# Antibody Fv variants against a Mesorhizobium acyl carrier protein

The target was an acyl carrier protein from an unclassified Mesorhizobium.

Target sequence: MSSIERPVSPSGDVDAGRAGPKPAEIKDWITSYIARLLDLKPSTIGRTQTFDEIGLDSMMTIVMTEELGLWLGREIDPTSAYDHPTIERFSTHISTVQSC

Starting Fv, numbered sequentially along each chain: VH: DVQLQESGPSLVKPSQTLSLTCSVTGDSITRGAWSWIRKFPGNRLEYMGFVDSDGNTKYNPSLKSRISITRDTSKNQYYLDLNSVTTEDTATYYCANGRRGYWGQGTLVTVSA VL: DIVLTQSPATLSVTPGNSVSLSCRASQSILLLVHWYQQKSHESPRLLIKYAELLESGIPSRFSGSGSGTDFTLSINSVETEDFGMYFCQQRLSRPRTFGGGTKLEIK

Modelled complex:
């Protein structure tokens, strides 16, 4: 069965927190983050460009991923953007994963 | 203005379950990842595990079958249960929201016959 | 688990002098190291994020550097309130692990 089952019993499942983020919310957050980081207009940031094409180096991308995790309240693999290197692909991936 | 406070027994006998409560004020435990960290005599720190904003948990593999972290969002509290303790579990236990540097003051738990 | 080795274990310093504390990782952790201070009878306090980013409210005499496996926390002109324990933490992989600490004490 899935590795995401928690050790807490079903009766102790208090996952009453906010609903999981939607891909669009994650895309908007990432776009805004990059716009502030690089002093760009959000409209110039292509969601199918790779992060390096937008202007992020690998260290900026790792820091962005950690900051995204903080915003989401999740522990995200800090290197996961290497496998999903565009805003579109990364936001879709993040919307479907649990804390690592 | 965020505060975390540990509570629970200061003395636990070997083979029993160590149970601690973290009470959080000034922020909701539904926001962020909330963890337990312990400091052994000799100043070694160990990250024990966390419960995230979705209620999912991850544990240090060294503790996997013994540890449970749960929460009660209506009380804004989260909990540590550590089963089958030995004297090697003697430590100061902290609750924390690790990334933001929010830590409780810590509570010393001694495991002794 | 990724092991972090901090050195020296104890560092004695006269206030006003500068010091550097070392944290070495058993494998590359990129820049994913945080530094904490813990004074006597206090909770740990986050000082430095991502090897070199100073946390809000931390005095500018603290700085961090390094990447890969070798990291340094520097304190320029140590003040009496700086004495205590310093820990590095890696955040690349689970479980998150800490170094053994460096005790900074008055000479």
């Amino acid at each position: 069965m899935s590795s995401i089952e928690r050790p807490v019993s079903p009766s102790g499942d208090v996952d009453a927190g906010r609903a999981g983020p939607k891909p669009a919310e994650i895309k908007d957050w990432i776009t805004s983050y990059i716009a502030r980081l690089l002093d760009l207009k959000p409209s110039t940031i292509g969601r199918t460009q790779t992060f390096d094409e937008i202007g992020l180096d690998s260290m900026m991308t790792i820091v962005m991923t950690e900051e995204l995790g903080l915003w989401l309240g999740r522990e995200i693999d800090p290197t996961s953007a290497y496998d999903h290197p565009t805003i579109e692909r990364f936001s879709t991936h993040i919307s479907t994963v649990q804390s690592c | 203005d965020v505060q975390l406070q540990e509570s629970g027994p200061s003395l636990v006998k070997p083979s029993q379950t160590l149970s601690l409560t973290c009470s959080v004020t000034g922020d909701s435990i539904t926001r962020g990842a909330w963890s337990w960290i312990r400091k052994f005599p000799g100043n070694r720190l160990e990250y024990m595990g966390f419960v995230d904003s979705d209620g999912n948990t991850k544990y240090n593999p060294s503790l996997k079958s013994r540890i449970s972290i749960t929460r009660d969002t209506s009380k804004n509290q989260y909990y540590l249960d550590l089963n089958s303790v030995t004297t090697e579990d003697t430590a100061t236990y902290y609750c924390a929201n690790g990334r933001r540097g929010y830590w409780g003051q810590g509570t010393l738990v001694t495991v002794s016959a | 688990d990724i092991v972090l080795t901090q050195s020296p274990a104890t560092l004695s310093v006269t206030p006003g002098n500068s010091v550097s504390l070392s944290c070495r990782a058993s494998q590359s952790i990129l820049l994913l190291v945080h530094w904490y201070q813990q004074k006597s009878h206090e909770s740990p306090r986050l000082l430095i994020k991502y090897a070199e980013l100073l946390e809000s409210g931390i005095p500018s005499r603290f700085s961090g550097s390094g990447s890969g496996t070798d990291f340094t926390l520097s304190i320029n002109s140590v003040e009496t309130e700086d004495f205590g324990m310093y820990f590095c933490q890696q955040r690349l992989s689970r479980p998150r692990t800490f170094g053994g600490g460096t005790k900074l004490e008055i000479k």

All structures and effects of swaps described here were computed, and none was measured.

## CDR-H1 and CDR-L1

With VH G32Q, the binder was expected to bind more tightly. Gly32, in CDR-H1, had only grazed target Gly73, whereas glutamine also brushed Leu70, and the Fv settled a little differently. The longer side chain may have filled space at the helix end, though such light contacts explain little. This mutant became the parent sequence.

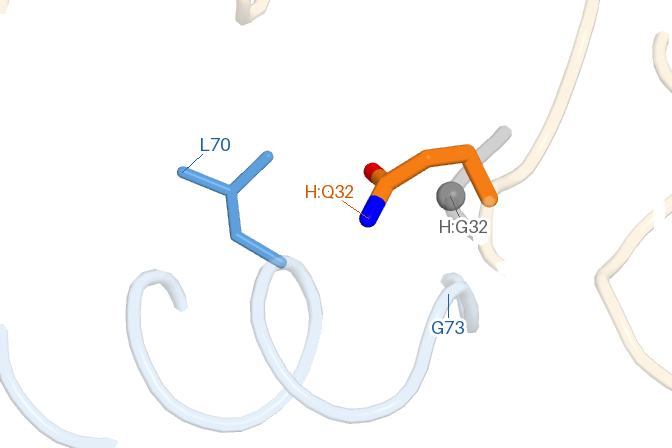
VH G32Q near target Leu70 and Gly73, with the old side chain gray, the new one orange and target residues blue. Here and below, any dashes link polar atoms that lie close in one sampled model; the discussion ignores those that don't recur across predictions.

For VL L32V, the predicted verdict was a large loss. Leu32, in CDR-L1, had rested against target Ile62, Glu66 and Pro78, and the shorter valine no longer reached Glu66. The Fv moved, gaining a salt bridge from VH Arg99 to Glu66 but losing the hydrogen bond from VL Tyr50 to Glu67. Leucine's reach probably helped seat the light chain on the helix.

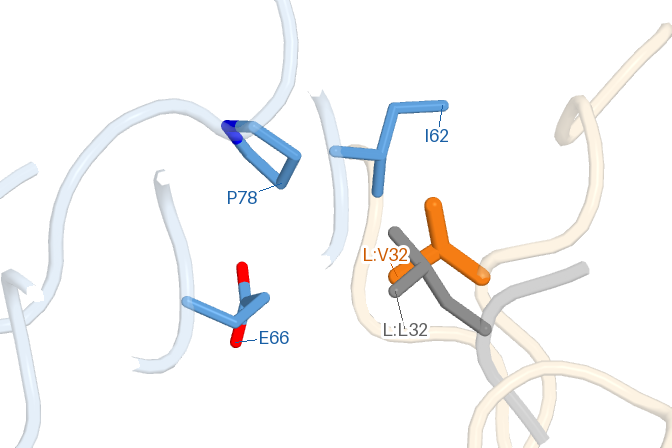
VL L32V with target Ile62, Glu66 and Pro78.

Engineered into the parent sequence, VH A33G loosened predicted binding. Both residues made only glancing contact with target Gly73, but the mutant lost the VH Ser53 hydrogen bond to that residue's backbone and the VL Arg96 salt bridge to Glu75. Alanine's methyl group may have steadied CDR-H1 and its neighbors.

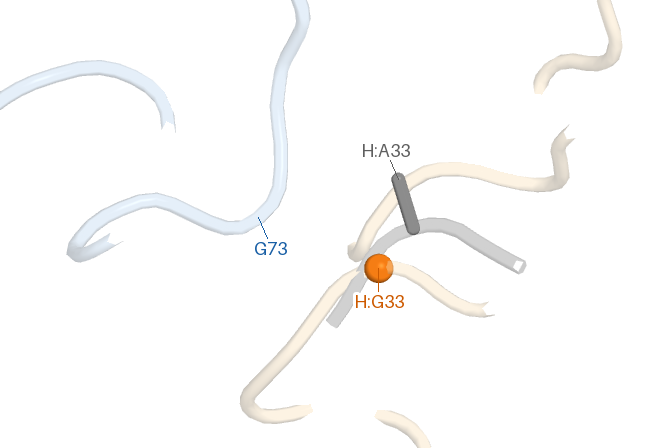
VH A33G beside target Gly73.

## CDR-L2 and CDR-H2

Basically, VL Y50Q pushed predicted binding sharply downward. Tyr50, in CDR-L2, had lain across Val63, Glu66 and Glu67 of the target helix and hydrogen-bonded to Glu67. Glutamine kept that bond and the Val63 contact but lost Glu66, suggesting that a polar tip could not replace the ring's broad surface.

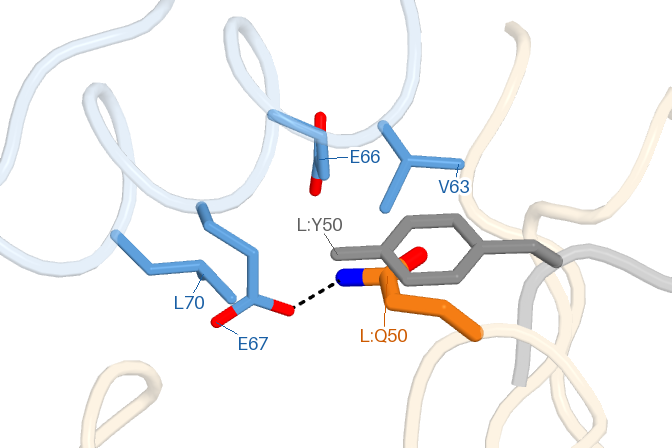
VL Y50Q with target Val63, Glu66, Glu67 and Leu70.

As a variant of the parent sequence, VH F50G was modelled as a much weaker binder. Phe50, in CDR-H2, had leaned on target Glu75 and Ser99, while glycine made no lasting contact. The Fv shifted and VL Leu32 came away from Glu66. Removing the ring probably left a hollow that unsettled the wider interface.

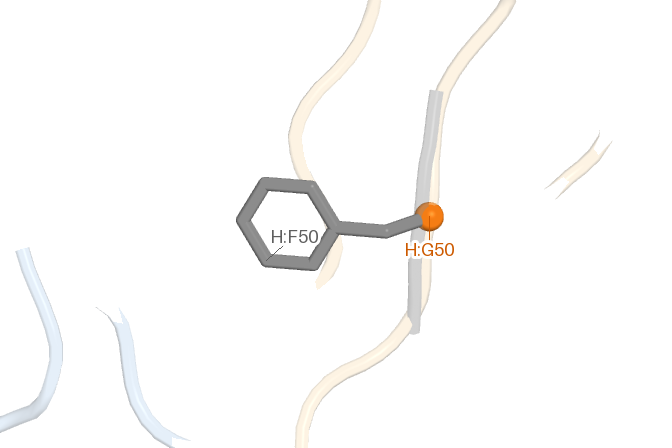
VH F50G, with the old binder laid onto the new pose and no target residue close enough to draw.

With VH N56G, the binder was expected to bind about as tightly as before. Asn56, also in CDR-H2, had touched Gln98 in the target's tail. Glycine gave up that contact and the binder repositioned, so this peripheral interaction appeared dispensable. The parent sequence kept asparagine.

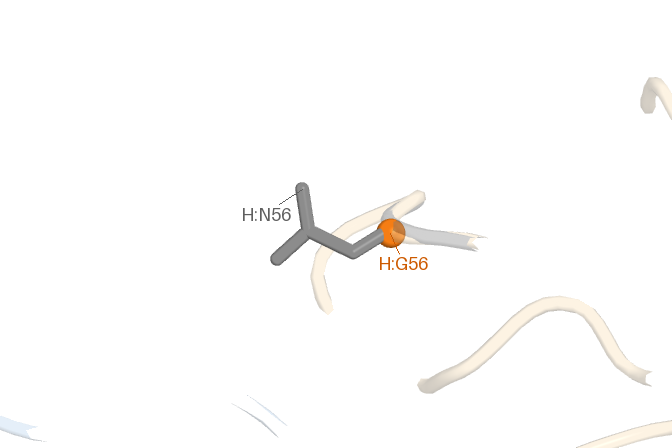
VH N56G, with the old binder superposed on the new pose and no target residue near enough to show.

The computed verdict on VH F50N was a loss. Asparagine replaced the ring's packing against target Glu75 and Ser99 with a hydrogen bond to Glu75, and VH Asp52 no longer nestled against Ser99. The drop was smaller than with glycine, so a polar contact seemed to make up only partly for the missing bulk.

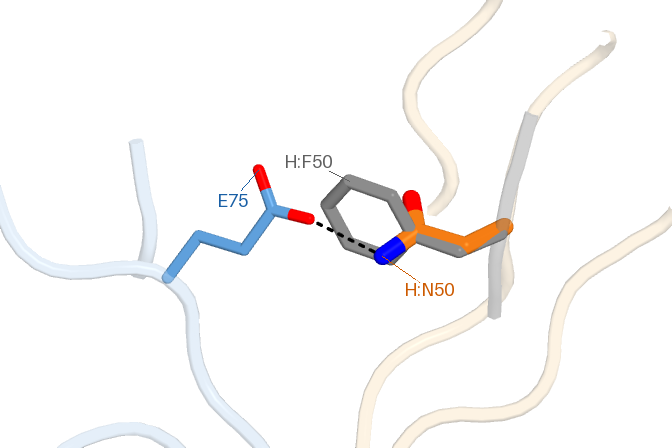
VH F50N with target Glu75, the old binder overlaid on the new pose.

Introduced into the parent sequence, VL Y50K greatly weakened predicted binding. Lysine might seem a natural partner for target Glu66 and Glu67, but the mutant could not be placed reliably on the target. That left no trustworthy new contacts to compare with tyrosine's.

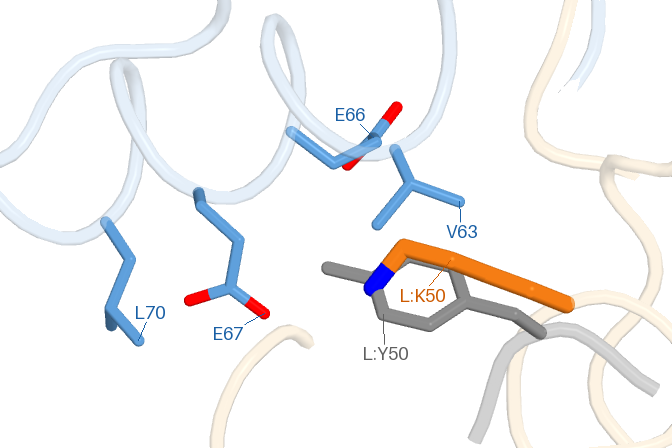
VL Y50K with target Val63, Glu66, Glu67 and Leu70.

## CDR-L3 and the edge of CDR-H2

VL R94L pushed predicted binding downward. Arg94, in CDR-L3, had lain against the target's terminal Cys100, which leucine only skimmed. The Fv moved, separating VH Lys58 from Cys100 and VL Leu31 from Val63. A hydrophobic side chain may have been a poor match beside the charged end of the target chain.

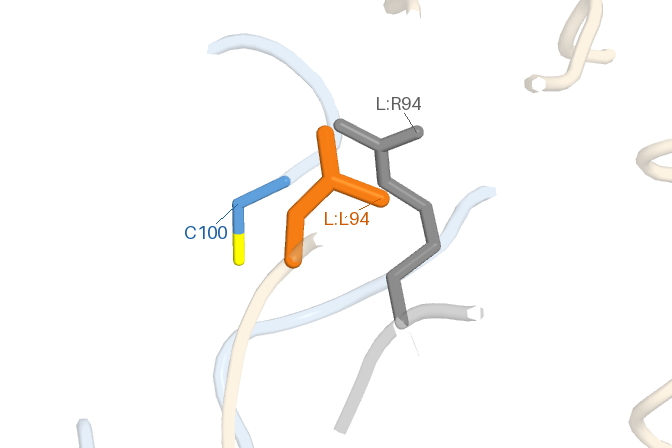
VL R94L next to target Cys100.

The VH G55L mutant was predicted to be a weaker binder than the parent sequence. Gly55, in CDR-H2, had no consistent target contact, and leucine just reached Asp15. The binder shifted, gaining a hydrogen bond from VH Thr73 to Asp15 but losing packing at Ser99 and Glu66. Glycine may have allowed a turn that leucine strained.

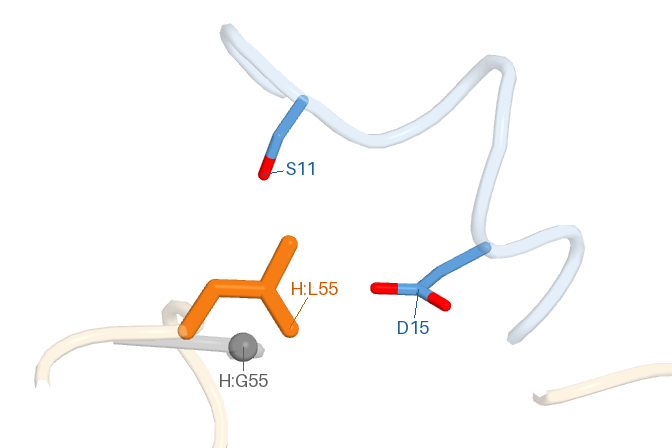
VH G55L with target Ser11 and Asp15.

With VL L92K, the binder was expected to bind more tightly. Leucine and lysine at this CDR-L3 position both lightly touched target Pro78, so the contacts did not explain the gain. Lysine may have been more comfortable at the rim of an acidic site. The swap joined VH G32Q in the parent sequence.

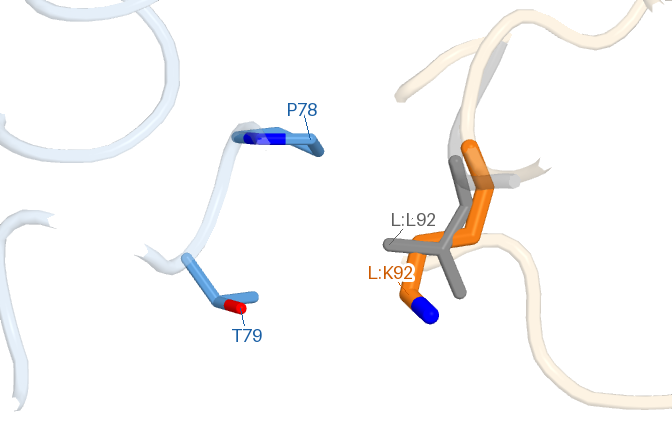
VL L92K near target Pro78 and Thr79.

## The target helix and the loop after it

For VL Y50F, the predicted verdict was a large loss. Without the hydroxyl, the hydrogen bond to target Glu67 disappeared, and the ring lay against Ile62 and Glu66, away from Val63. VL Leu31 and Leu32 also lost helix contacts. Taken with the glutamine mutant, this suggested that the position needed ring and hydroxyl together.

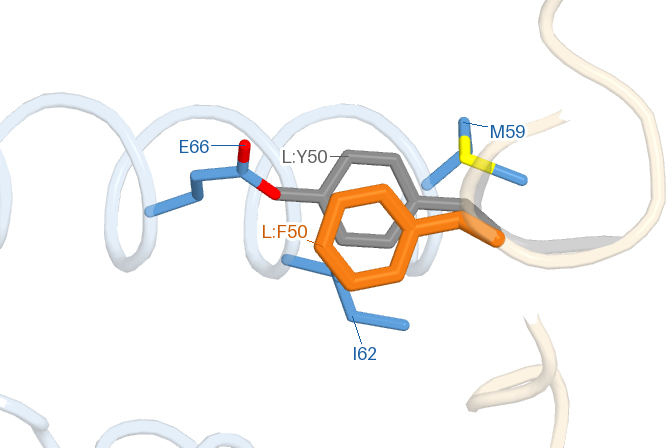
VL Y50F with target Met59, Ile62 and Glu66, the old binder laid onto the new pose.

Built into the parent sequence, VH S53A roughly preserved predicted binding. Alanine gave up the serine side chain's hydrogen bonds to the backbone of target Leu72 and Gly73, but kept the main-chain hydrogen bond and packing with Gly73. Close backbone approach apparently mattered more here than the hydroxyl. Serine was retained.

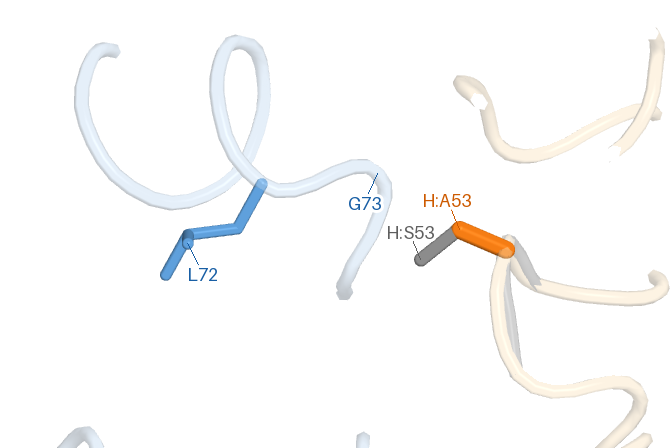
VH S53A with target Leu72 and Gly73, the old binder superposed on the new pose.

VH R99Y drove predicted binding far downward. Arg99, in CDR-H3, had rested on target Leu70, hydrogen-bonded to the Arg74 backbone and formed a salt bridge with Glu75. Tyrosine kept the hydrogen bond and touched Gly69, Leu70, Arg74 and Glu75, but could not pair charges. VL Arg91 lost its Glu75 salt bridge too, so broader packing seemed a poor trade for that charged network.

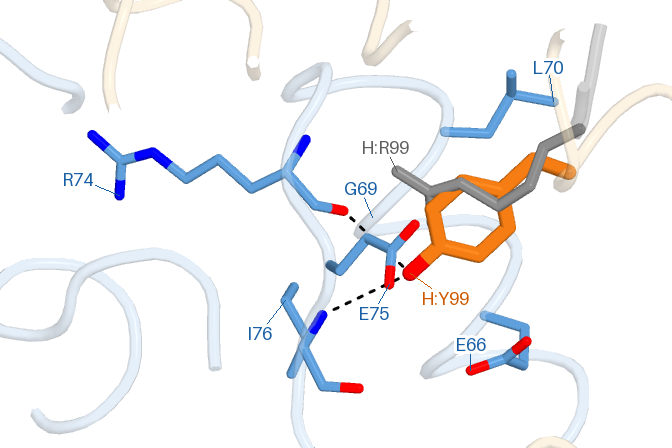
VH R99Y among target Glu66, Gly69, Leu70, Arg74, Glu75 and Ile76.

As a variant of the parent sequence, VH R99K was modelled as a weaker binder. Lysine kept the charge but only grazed target Leu70, making neither the salt bridge nor the backbone bond. The Fv moved, and as in the tyrosine mutant, VH Arg100 lost its hydrogen bond to the Leu70 backbone. Arginine's long, forked side chain was probably needed to engage Arg74 and Glu75 together.

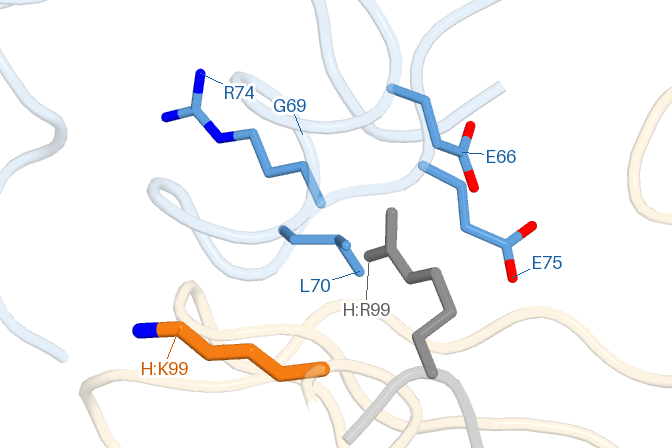
VH R99K with target Glu66, Gly69, Leu70, Arg74 and Glu75.

With VL Y50R, the binder was expected to bind far less tightly. Arginine touched target Val63 and formed a salt bridge with Glu67, but lost tyrosine's packing against Glu66. The complex rearranged, with VH Arg99 taking over the Glu66 salt bridge from VL Arg91. Opposite charge apparently could not substitute for tyrosine's fit.

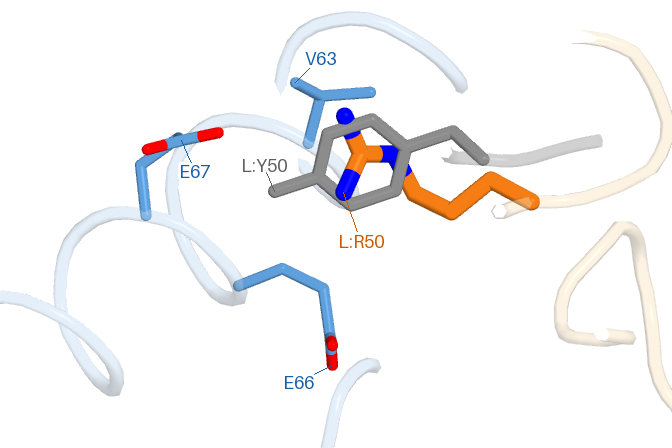
VL Y50R with target Val63, Glu66 and Glu67.

## CDR-L3 and the target's loops and glutamates

The computed verdict on VL R94N was neutral, and arginine stayed. Asparagine had no persistent contact with target Cys100, and the binder adjusted its position. The earlier leucine penalty was therefore more plausibly due to leucine itself than to the loss of arginine's contact or charge.

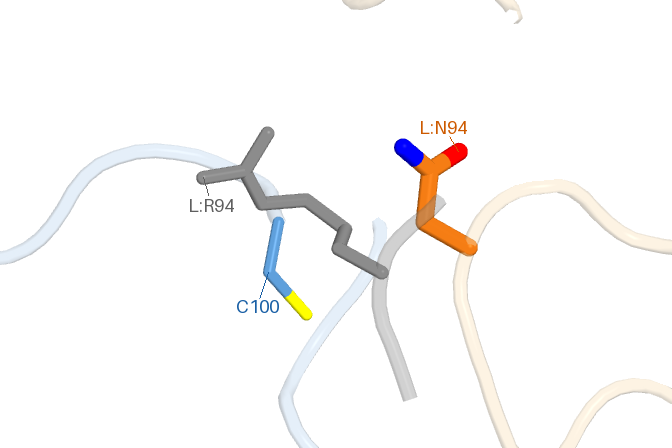
VL R94N near target Cys100.

Engineered into the parent sequence, VL R91Y loosened predicted binding. Arg91 had formed salt bridges with target Glu66 and Glu75, whereas tyrosine merely leaned on Glu66. VH Arg99 switched from Glu75 to Glu66, and VL Arg94 picked up Glu75. That reshuffle seemingly fell short of an arginine spanning both glutamates.

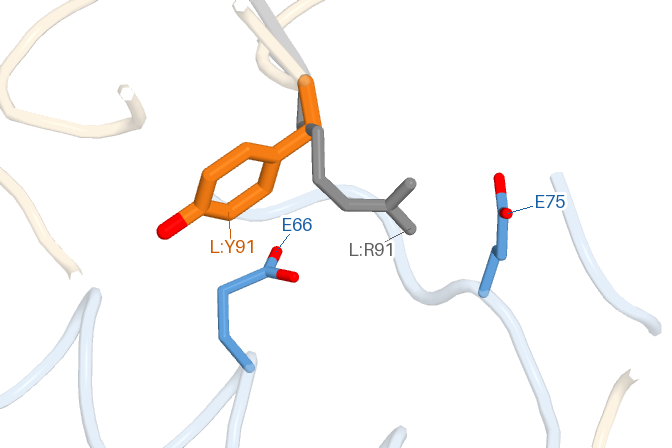
VL R91Y with target Glu66 and Glu75.

## The whole interface

The best design carried VH G32Q and VL L92K. It was predicted to bind far better than the starting Fv, with moderate confidence in the modelled interface.

Final sequence: VH: DVQLQESGPSLVKPSQTLSLTCSVTGDSITRQAWSWIRKFPGNRLEYMGFVDSDGNTKYNPSLKSRISITRDTSKNQYYLDLNSVTTEDTATYYCANGRRGYWGQGTLVTVSA VL: DIVLTQSPATLSVTPGNSVSLSCRASQSILLLVHWYQQKSHESPRLLIKYAELLESGIPSRFSGSGSGTDFTLSINSVETEDFGMYFCQQRKSRPRTFGGGTKLEIK

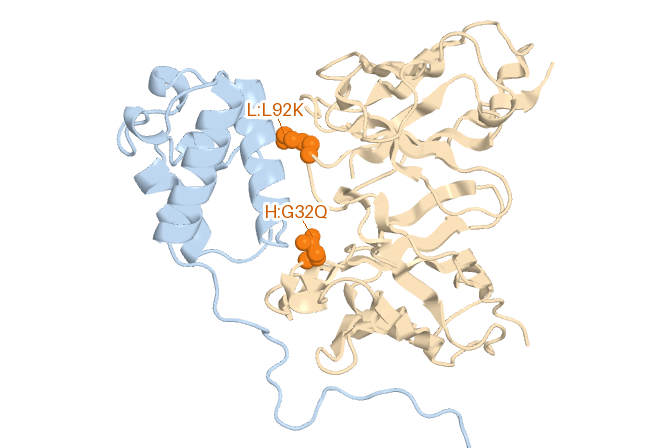
The final complex, with the target pale blue, the binder pale orange and side chains that differ from the start as orange spheres.

On the target helix, the predictions favored close shape matching: tyrosine at VL 50, with its ring across Val63 and Glu66 and its hydroxyl on Glu67, and leucine at VL 32 against Ile62, Glu66 and Pro78. Around target Glu66 and Glu75, they favored arginines at VL 91 and VH 99, with the bulk of VH Phe50 alongside.

At the rim, glutamine at VH 32 and lysine at VL 92 were preferred, though neither made strong contacts. The VH Ser53 hydroxyl, the VH Asn56 side chain and the VL Arg94 charge looked individually optional. The predictions argued against shrinking VH Ala33, VH Phe50 or VL Leu32, putting leucine at VH 55 or VL 94, and replacing the central tyrosine or arginines, even with close chemical relatives.